Target, a tail assembly chaperone from Thomasclavelia spiroformis (possibly one domain of it): MELTINGKVYQFKASIAFMRLANNLVEEKVDNTNLAQKVGLRYLIAGLIDGDVEQLINALDFMNTGFDQRLTRKEIEDFIEDENVDVDGIFEMVLDFLSKANVSKRTYNVLMEQVNREKARRKAMMKA

Starting design, an 87-residue minibinder: MTEEEKLKEKAIKAAKKAAREIIKLVSGEKNPVVLKEDAYKEDNEVLVFLAVKASKESNQVFYFLALYDVKTEEIEVDVIMIDILPN

Structure prediction before any mutation:
């Protein structure tokens, strides 16, 4: 995946390093146990589905980490804030990329099944 | 069987063992059923995905991501989500 930002081409990869960076953002205890789990990738993808700009910034930052031409978070923020940038298109491109990537496609699919069940439930309630 | 396939099999086995222990801790179930398994190798790491039903009778499904280090043979297993699926 590539983006041109301020006339420079940046590369993005959904690597295991990306997944580890994302997972380290959020730690959550499982039910009523003291077992802590790193679930940041789930939260990152869920946020992207919901249009959460902070998670878009995290995704772009973490996917660029392994490349020589490094993109700063401030450069990502400035790009997202530019009125001429199609931010909705960027969300769609990133989600499509993560839906196909080996490290994220299974988490994406699990989340989308849950989202689709919730959407169907809400539609059924509106008809009642 | 290729060397990569052998490493993936090792990682899946280690992930299943850790997943069984987590399911026992969380749900008390001793006989979980693996619904889906997948493995992806990058460099010296194997990423394992598991979808595991808490038991044959349960609608509770645990989704795991695990990272297996090929050199140390250590594994880190995290629960992505616990879900209750309709029948």
């Amino acid at each position: 995946m590539e983006l041109t930002i301020n006339g420079k081409v940046y590369q993005f990869k959904a690597s295991i390093a990306f997944m580890r960076l994302a997972n380290n953002l959020v730690e959550e205890k499982v039910d009523n146990t003291n077992l802590a789990q790193k679930v940041g990738l789930r939260y990152l993808i869920a946020g992207l589905i919901d249009g959460d700009v902070e998670q878009l910034i995290n995704a772009l930052d973490f996917m660029n980490t392994g490349f020589d031409q490094r993109l700063t978070r401030k450069e990502i923020e400035d790009f997202i804030e530019d009125e001429n940038v199609d931010v909705d298109g960027i969300f769609e491109m990133v989600l499509d990329f993560l839906s196909k990537a080996n490290v994220s496609k299974r988490t994406y699919n699990v989340l989308m099944e849950q989202v689709n069940r919730e959407k169907a439930r809400r539609k059924a309630m509106m008809k009642a | 069987m290729t060397e990569e396939e052998k490493l993936k099999e090792k990682a899946i086995k280690a992930a299943k063992k850790a997943a069984r222990e987590i399911i026992k801790l969380v749900s008390g179930e001793k006989n979980p059923v693996v619904l889906k398994e997948d493995a992806y190798k990058e460099d010296n790491e194997v990423l394992v995905f598991l979808a595991v039903k808490a038991s044959k009778e349960s609608n509770q499904v645990f989704y795991f991501l695990a990272l297996y280090d090929v050199k140390t043979e250590e594994i880190e297993v995290d629960v992505i989500m616990i879900d209750i699926l309709p029948n």

The site spanned two largely helical stretches of the target, K13 to N24 and N102 to R117, along with a strand at Q37 and K38 and the loop before it. The binder laid four strands across this surface and rested its helix against the loop. All structures and binding outcomes here came from computational prediction, and none from an assay. Mutations were always in the binder, and each design was compared with the parent sequence, the best up to that point, which changed only when a design surpassed it.

The first design combined Y40W, E42Y, L67F and V77F. On strand 1, Y40 had rested on target N102 and V103, while E42 paired with target K13, lay against S15 and I16, and hydrogen-bonded to the I16 backbone. L67 had covered target I16, M19 and R20, and V77 had no stable partner. The set was predicted to impair binding severely, and no reliable complex emerged. Added bulk or the loss of the E42 bonds could have been responsible.

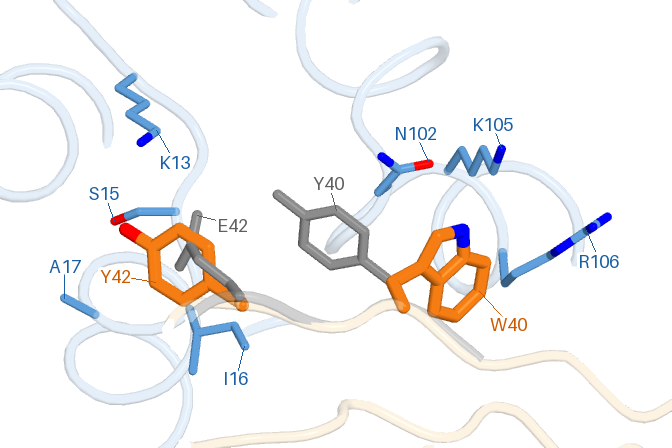
E42Y and Y40W overlaid on the parent pose near target K13, I16 and N102, with old side chains gray, new ones orange and target residues blue. The close-ups each come from a single predicted structure, whose polar contacts are dashed; only those that persist from model to model count as bonds in the text.

D38E and D78E lengthened two aspartates. D38 had packed and paired with target R106, and D78 had lain against target Q37 and K38, bonding to the K38 backbone. Predicted affinity fell sharply. E38 kept the salt bridge without the packing, and E78 left the backbone for target N23 and V39. Charge was unchanged, so side-chain length probably mattered at one or both positions.

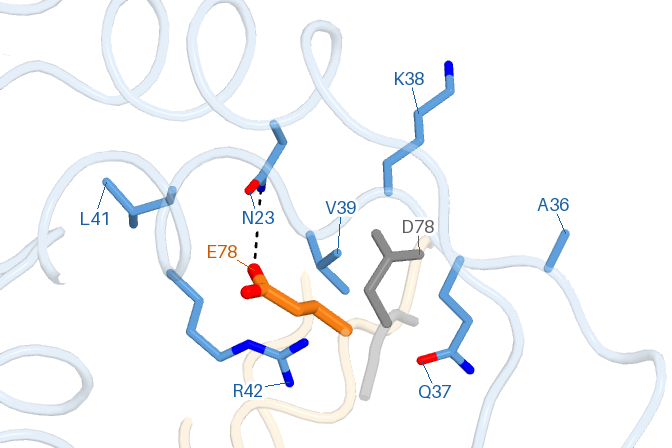
D78E beside target N23, Q37, K38 and V39.

F49W and L65D altered the middle strands, where F49 had contacted target R106 and V110, and L65 had only grazed target M19, L41 and T107. This design was predicted to bind more tightly and became the parent sequence. W49 lay against R106, and D65 against M19. A broader ring may suit the arginine, though neither mutation was tested alone.

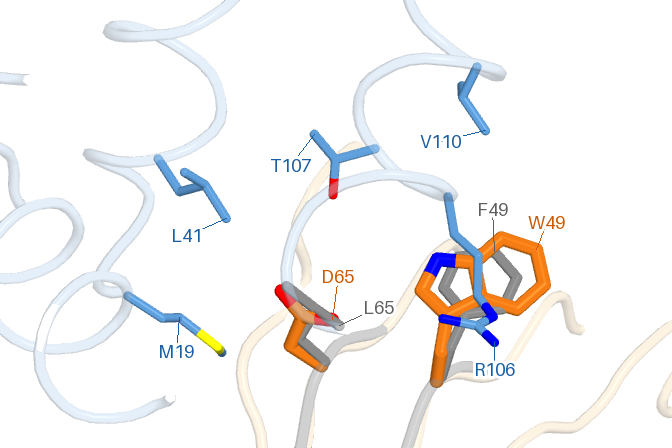
F49W and L65D among target M19, R106, T107 and V110.

I80S shortened a strand 4 residue that had packed against target R42 and bonded to it through the binder backbone. Predicted affinity held steady. Serine lost the packing but kept the hydrogen bond, suggesting that the isoleucine side chain contributed little.

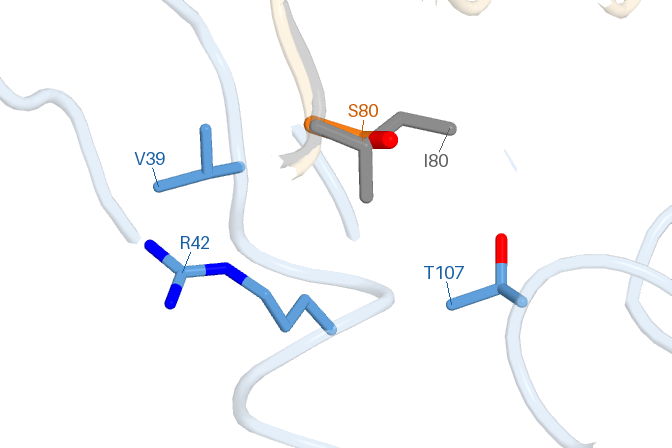
I80S near target V39, R42 and T107.

L47F, W49R, E76S and M81E came together. L47 had touched target M19 and V103, W49 target R106, and M81 target R42, V110 and L111, while E76 paired with target K38. The combination was predicted to destabilize the complex greatly, leaving no dependable pose. An arginine facing R106 and a glutamate facing hydrophobic residues were both plausible liabilities.

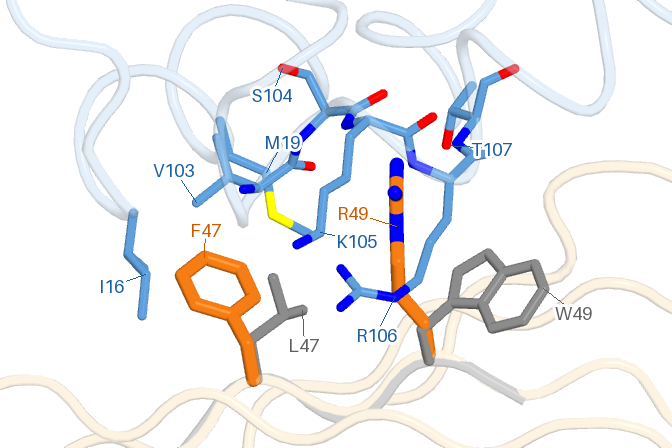
L47F and W49R overlaid on the parent pose near target M19, V103 and R106.

L47M alone changed the strand 2 leucine that sat on target M19 and V103. It was predicted to improve binding and was carried forward. Methionine kept both contacts and reached target I16, while binder D65 gained a hydrogen bond to target N23. The flexible, unbranched chain probably fitted this hydrophobic patch more closely.

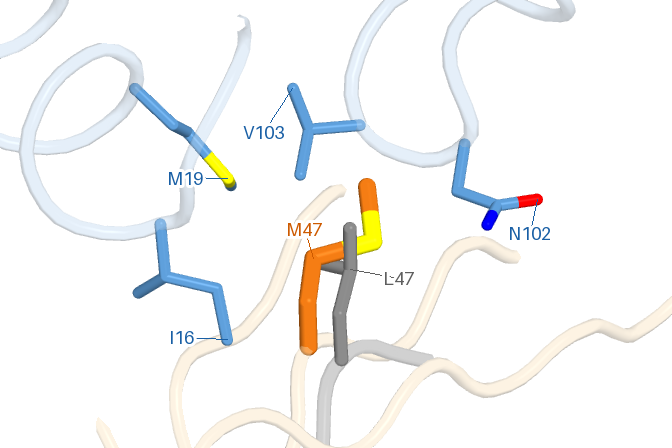
L47M with target I16, M19 and V103.

Y40F and E42I removed polar groups from strand 1. Y40 had been touching target I16, N102 and V103, and E42 held target K13 and the I16 backbone. The pair was predicted to bind much more weakly. F40 shifted to target N102 and K105, I42 kept only its I16 packing, and binder E45 and M47 lost touch with I16. The polar groups may have held this edge of the sheet in place.

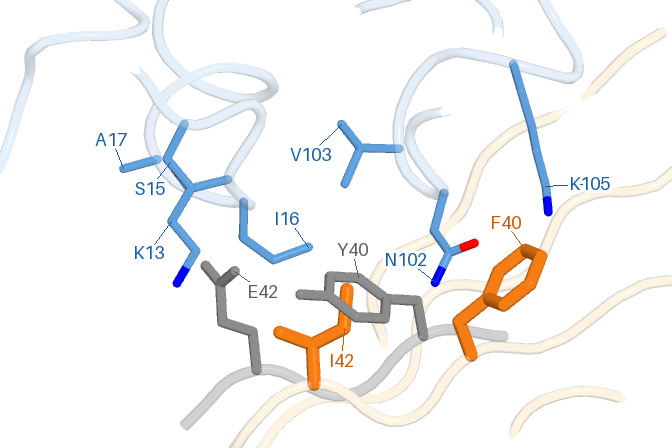
Y40F and E42I near target K13, I16, N102 and K105.

L25E put a charge on the binder helix, where leucine had brushed target T33 and L35. The predicted complex was about as stable as before. Glutamate only skimmed L35, consistent with a peripheral position.

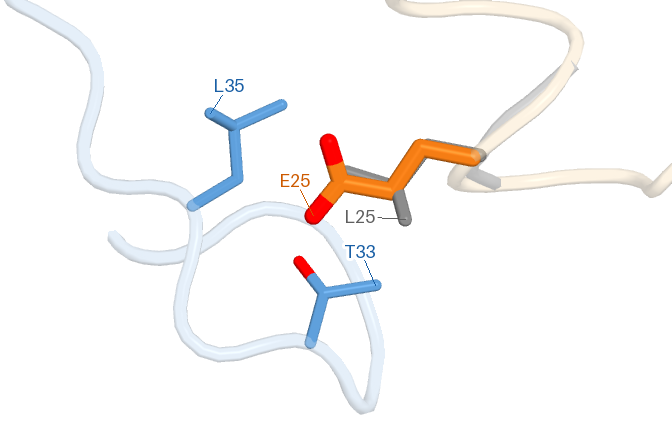
L25E beside target T33 and L35.

The next design carried E45R, D65N, E76D and I80M. E45 had touched target I16 and paired with R20, D65 had met target M19 and N23, E76 had paired with target K38, and I80 had lain on target R42. Predicted binding was essentially unchanged. R45 packed against I16 and R20 despite the like charge, N65 made only glancing contacts, and D76 had no lasting partner. M80 spread over target V39, L41 and R42. Either the two lost salt bridges mattered little or the new packing offset them.

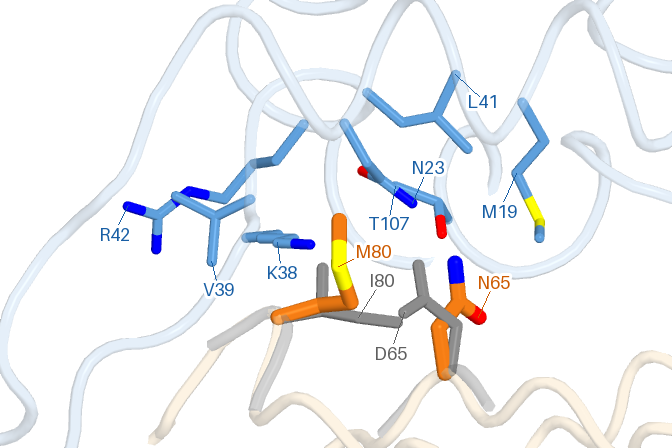
I80M and D65N among target M19, N23, V39, L41 and R42.

Y40H, E42Y, V77S and V79N altered both edges of the sheet. Y40 and E42 had flanked target I16, V77 had grazed target Q37, and V79 had touched target V30 and Q37, with a backbone bond to the latter. Predicted affinity dropped steeply, and the binder found no trustworthy pose. Loss of E42 was again a suspect, as was the polar replacement of V79.

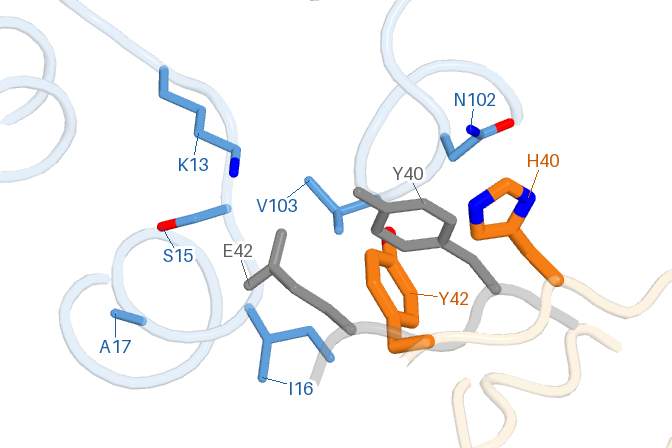
E42Y and Y40H near target K13, I16, N102 and V103.

V26I, W49F, D78N and D83R followed. V26 had contacted target V30, W49 target R106 and V110, and D78 target Q37 and K38, while D83 lay on target Q114 and paired with R117. These mutations were predicted to impair binding strongly. The first three kept their contacts, but R83 paired with target E113 and brought like charge close to R117. Binder D38 also lost its packing on target R106. Repulsion may have contributed, though the contacts did not single out a cause.

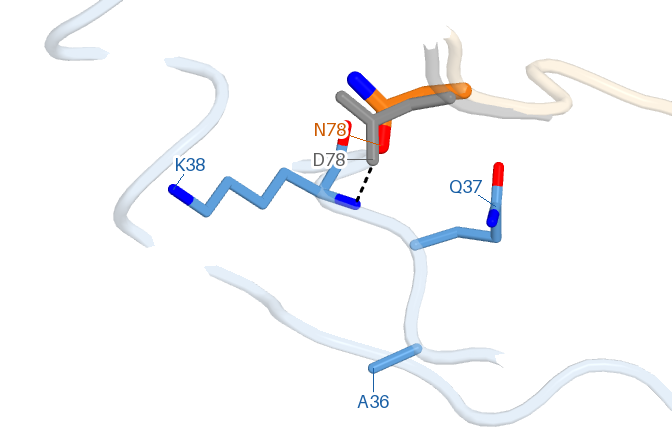
D78N beside target A36, Q37 and K38.

D83E lengthened the aspartate facing target Q114 and R117. It was predicted neither to improve nor to impair binding. Glutamate kept the R117 salt bridge and hydrogen-bonded to Q114, so there appeared to be room for either acid.

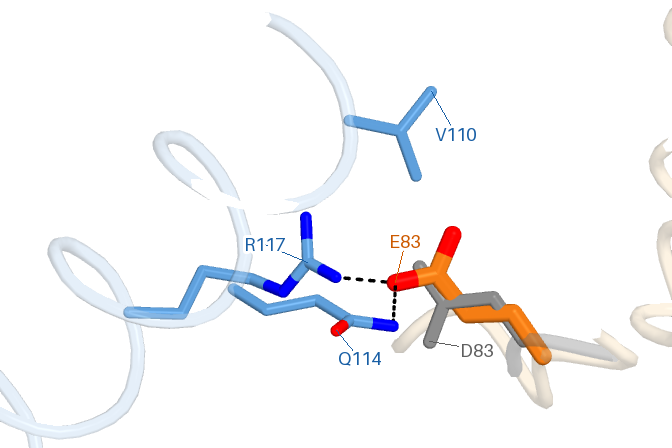
D83E with target Q114 and R117.

Another design joined D38E, M47L, V79S and M81F. D38 had engaged target R106, M47 target I16, M19 and V103, V79 target V30 and Q37, and M81 target R42, V110 and L111. The complex was predicted to be far less stable. E38 kept its contacts, L47 lost I16, and F81 traded L111 for target Q114. S79 bonded to the target K38 backbone and let go of Q37, so disturbed strand pairing was one possible cause.

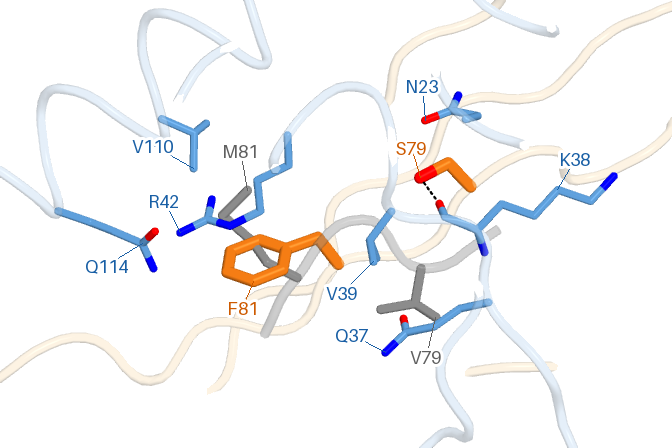
M81F and V79S near target Q37, K38, R42, V110 and Q114.

D83T removed the charge from the residue that lay on target Q114 and paired with R117. Predicted affinity barely moved. Threonine made only a light contact with Q114, implying that this salt bridge was dispensable.

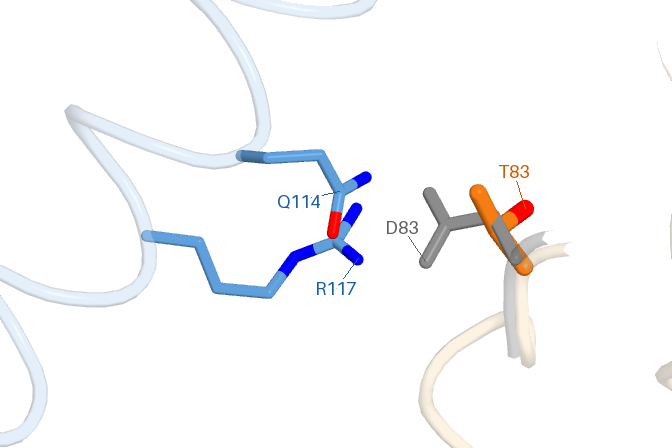
D83T near target Q114 and R117.

L67F, E76Q, I84E and P86E were introduced together. L67 had covered target I16, M19 and R20, E76 had paired with target K38, and I84 and P86 had touched target R117, the former only lightly. Predicted affinity rose, and all four entered the parent sequence. F67 kept the leucine's partners, Q76 hydrogen-bonded to target N24, and neither new glutamate found a steady contact. Binder Y40 gained hydrogen bonds to target R106 and the N102 backbone, and binder D65 switched to target T107. Fuller packing or the new bonds could explain the gain, and L67F alone seemed unlikely to have caused the first design's loss.

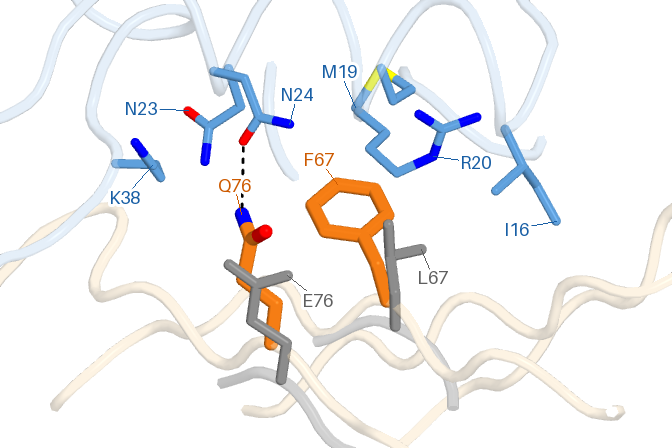
L67F and E76Q among target I16, M19, R20, N24 and K38.

V26I, V46I, M47L and Q76E were all conservative. V26 had touched target V30, V46 had grazed target I16, M47 had covered target I16, M19 and V103, and Q76 had bonded to target N24. The design was predicted to bind about as tightly as its parent. I26 added target L35, I46 still grazed I16, and E76 lost the hydrogen bond. L47 reached all three of methionine's partners this time, so covering the patch may have mattered more than which residue did it.

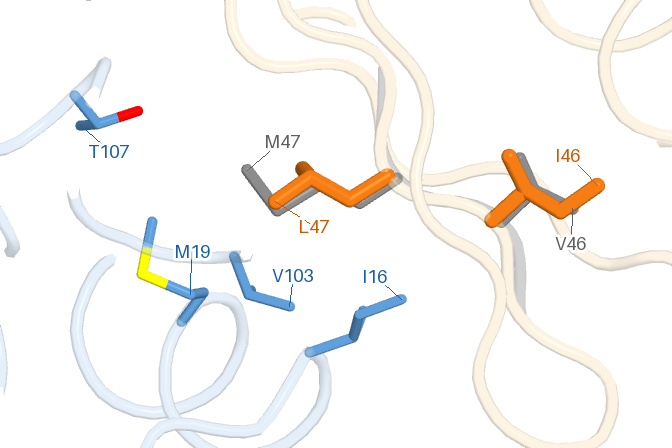
M47L and V46I near target I16, M19 and V103.

E42Y and M47I changed the glutamate holding target K13 and the I16 backbone, and the methionine on target I16, M19 and V103. The pair was predicted to destabilize the complex severely, and no credible pose remained. Every replacement of E42 had accompanied a large predicted loss, which implicated it, although the branched isoleucine may also have fitted poorly.

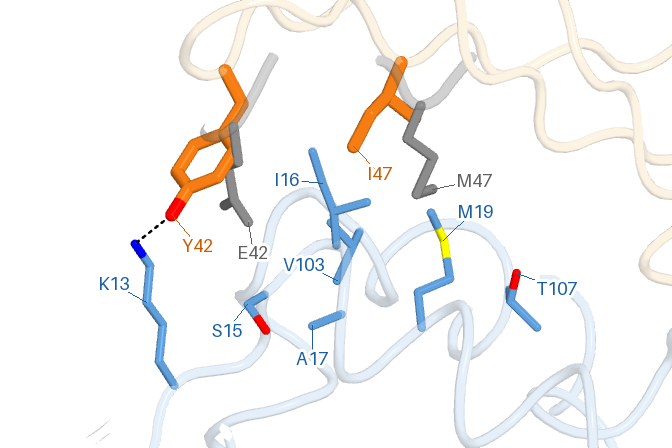
E42Y and M47I near target K13, I16, M19 and V103.

K41L replaced a strand 1 lysine that had only skirted target I16. Predicted binding stayed level. Leucine came no further into the interface, and binder Y40 lost its hydrogen bond to target R106 at no apparent cost.

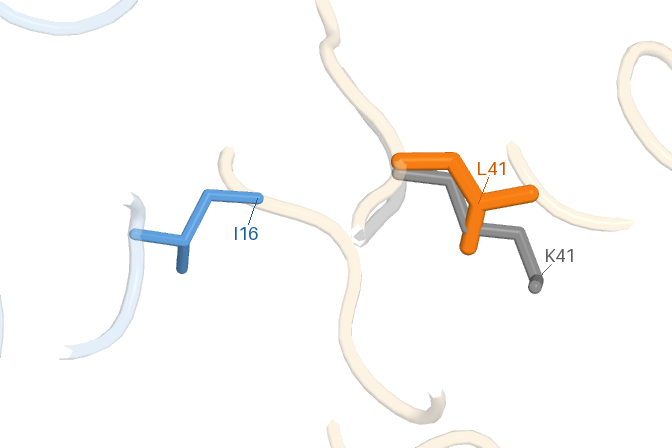
K41L beside target I16.

The best design carried L47M, F49W, L65D, L67F, E76Q, I84E and P86E. It had a confidently modelled interface and was predicted to bind far more tightly than the starting design.

Its sequence: MTEEEKLKEKAIKAAKKAAREIIKLVSGEKNPVVLKEDAYKEDNEVMVWLAVKASKESNQVFYFDAFYDVKTEEIQVDVIMIDELEN

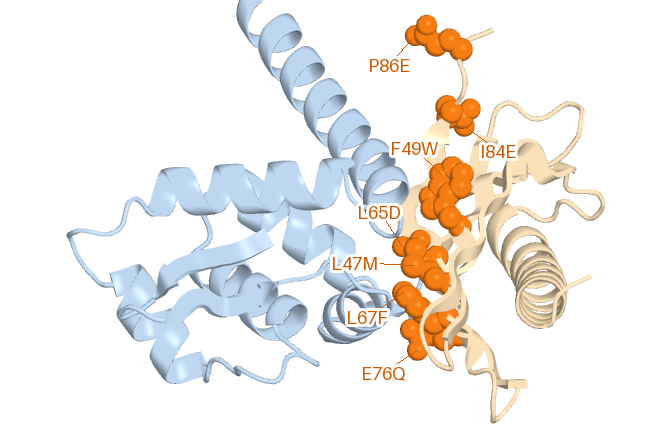
The final complex, with the target pale blue, the binder pale orange and side chains that differ from the start as orange spheres.

The predictions favored hydrophobic cover for target I16, M19 and V103, supplied by binder M47 and F67, with leucine at 47 workable in one setting. Beside that patch they favored binder E42 against target K13 and the I16 backbone, and Y40 against target N102. Target R106 was best served by binder D38 and W49, with a small polar residue at 65 near target T107. Along strand 4 they favored V79 pairing with target Q37, D78 bonding to the target K38 backbone, and M81 on target V110. Most of these preferences came from combined mutations and remained inferences.

Binder positions 25, 41, 80 and 83 tolerated single mutations with no predicted gain. The changes to avoid were those that accompanied large predicted losses: replacing Y40 or E42, lengthening D38 or D78, making position 79 polar, replacing M81, and placing arginine at 49 or 83, opposite the target's own arginines.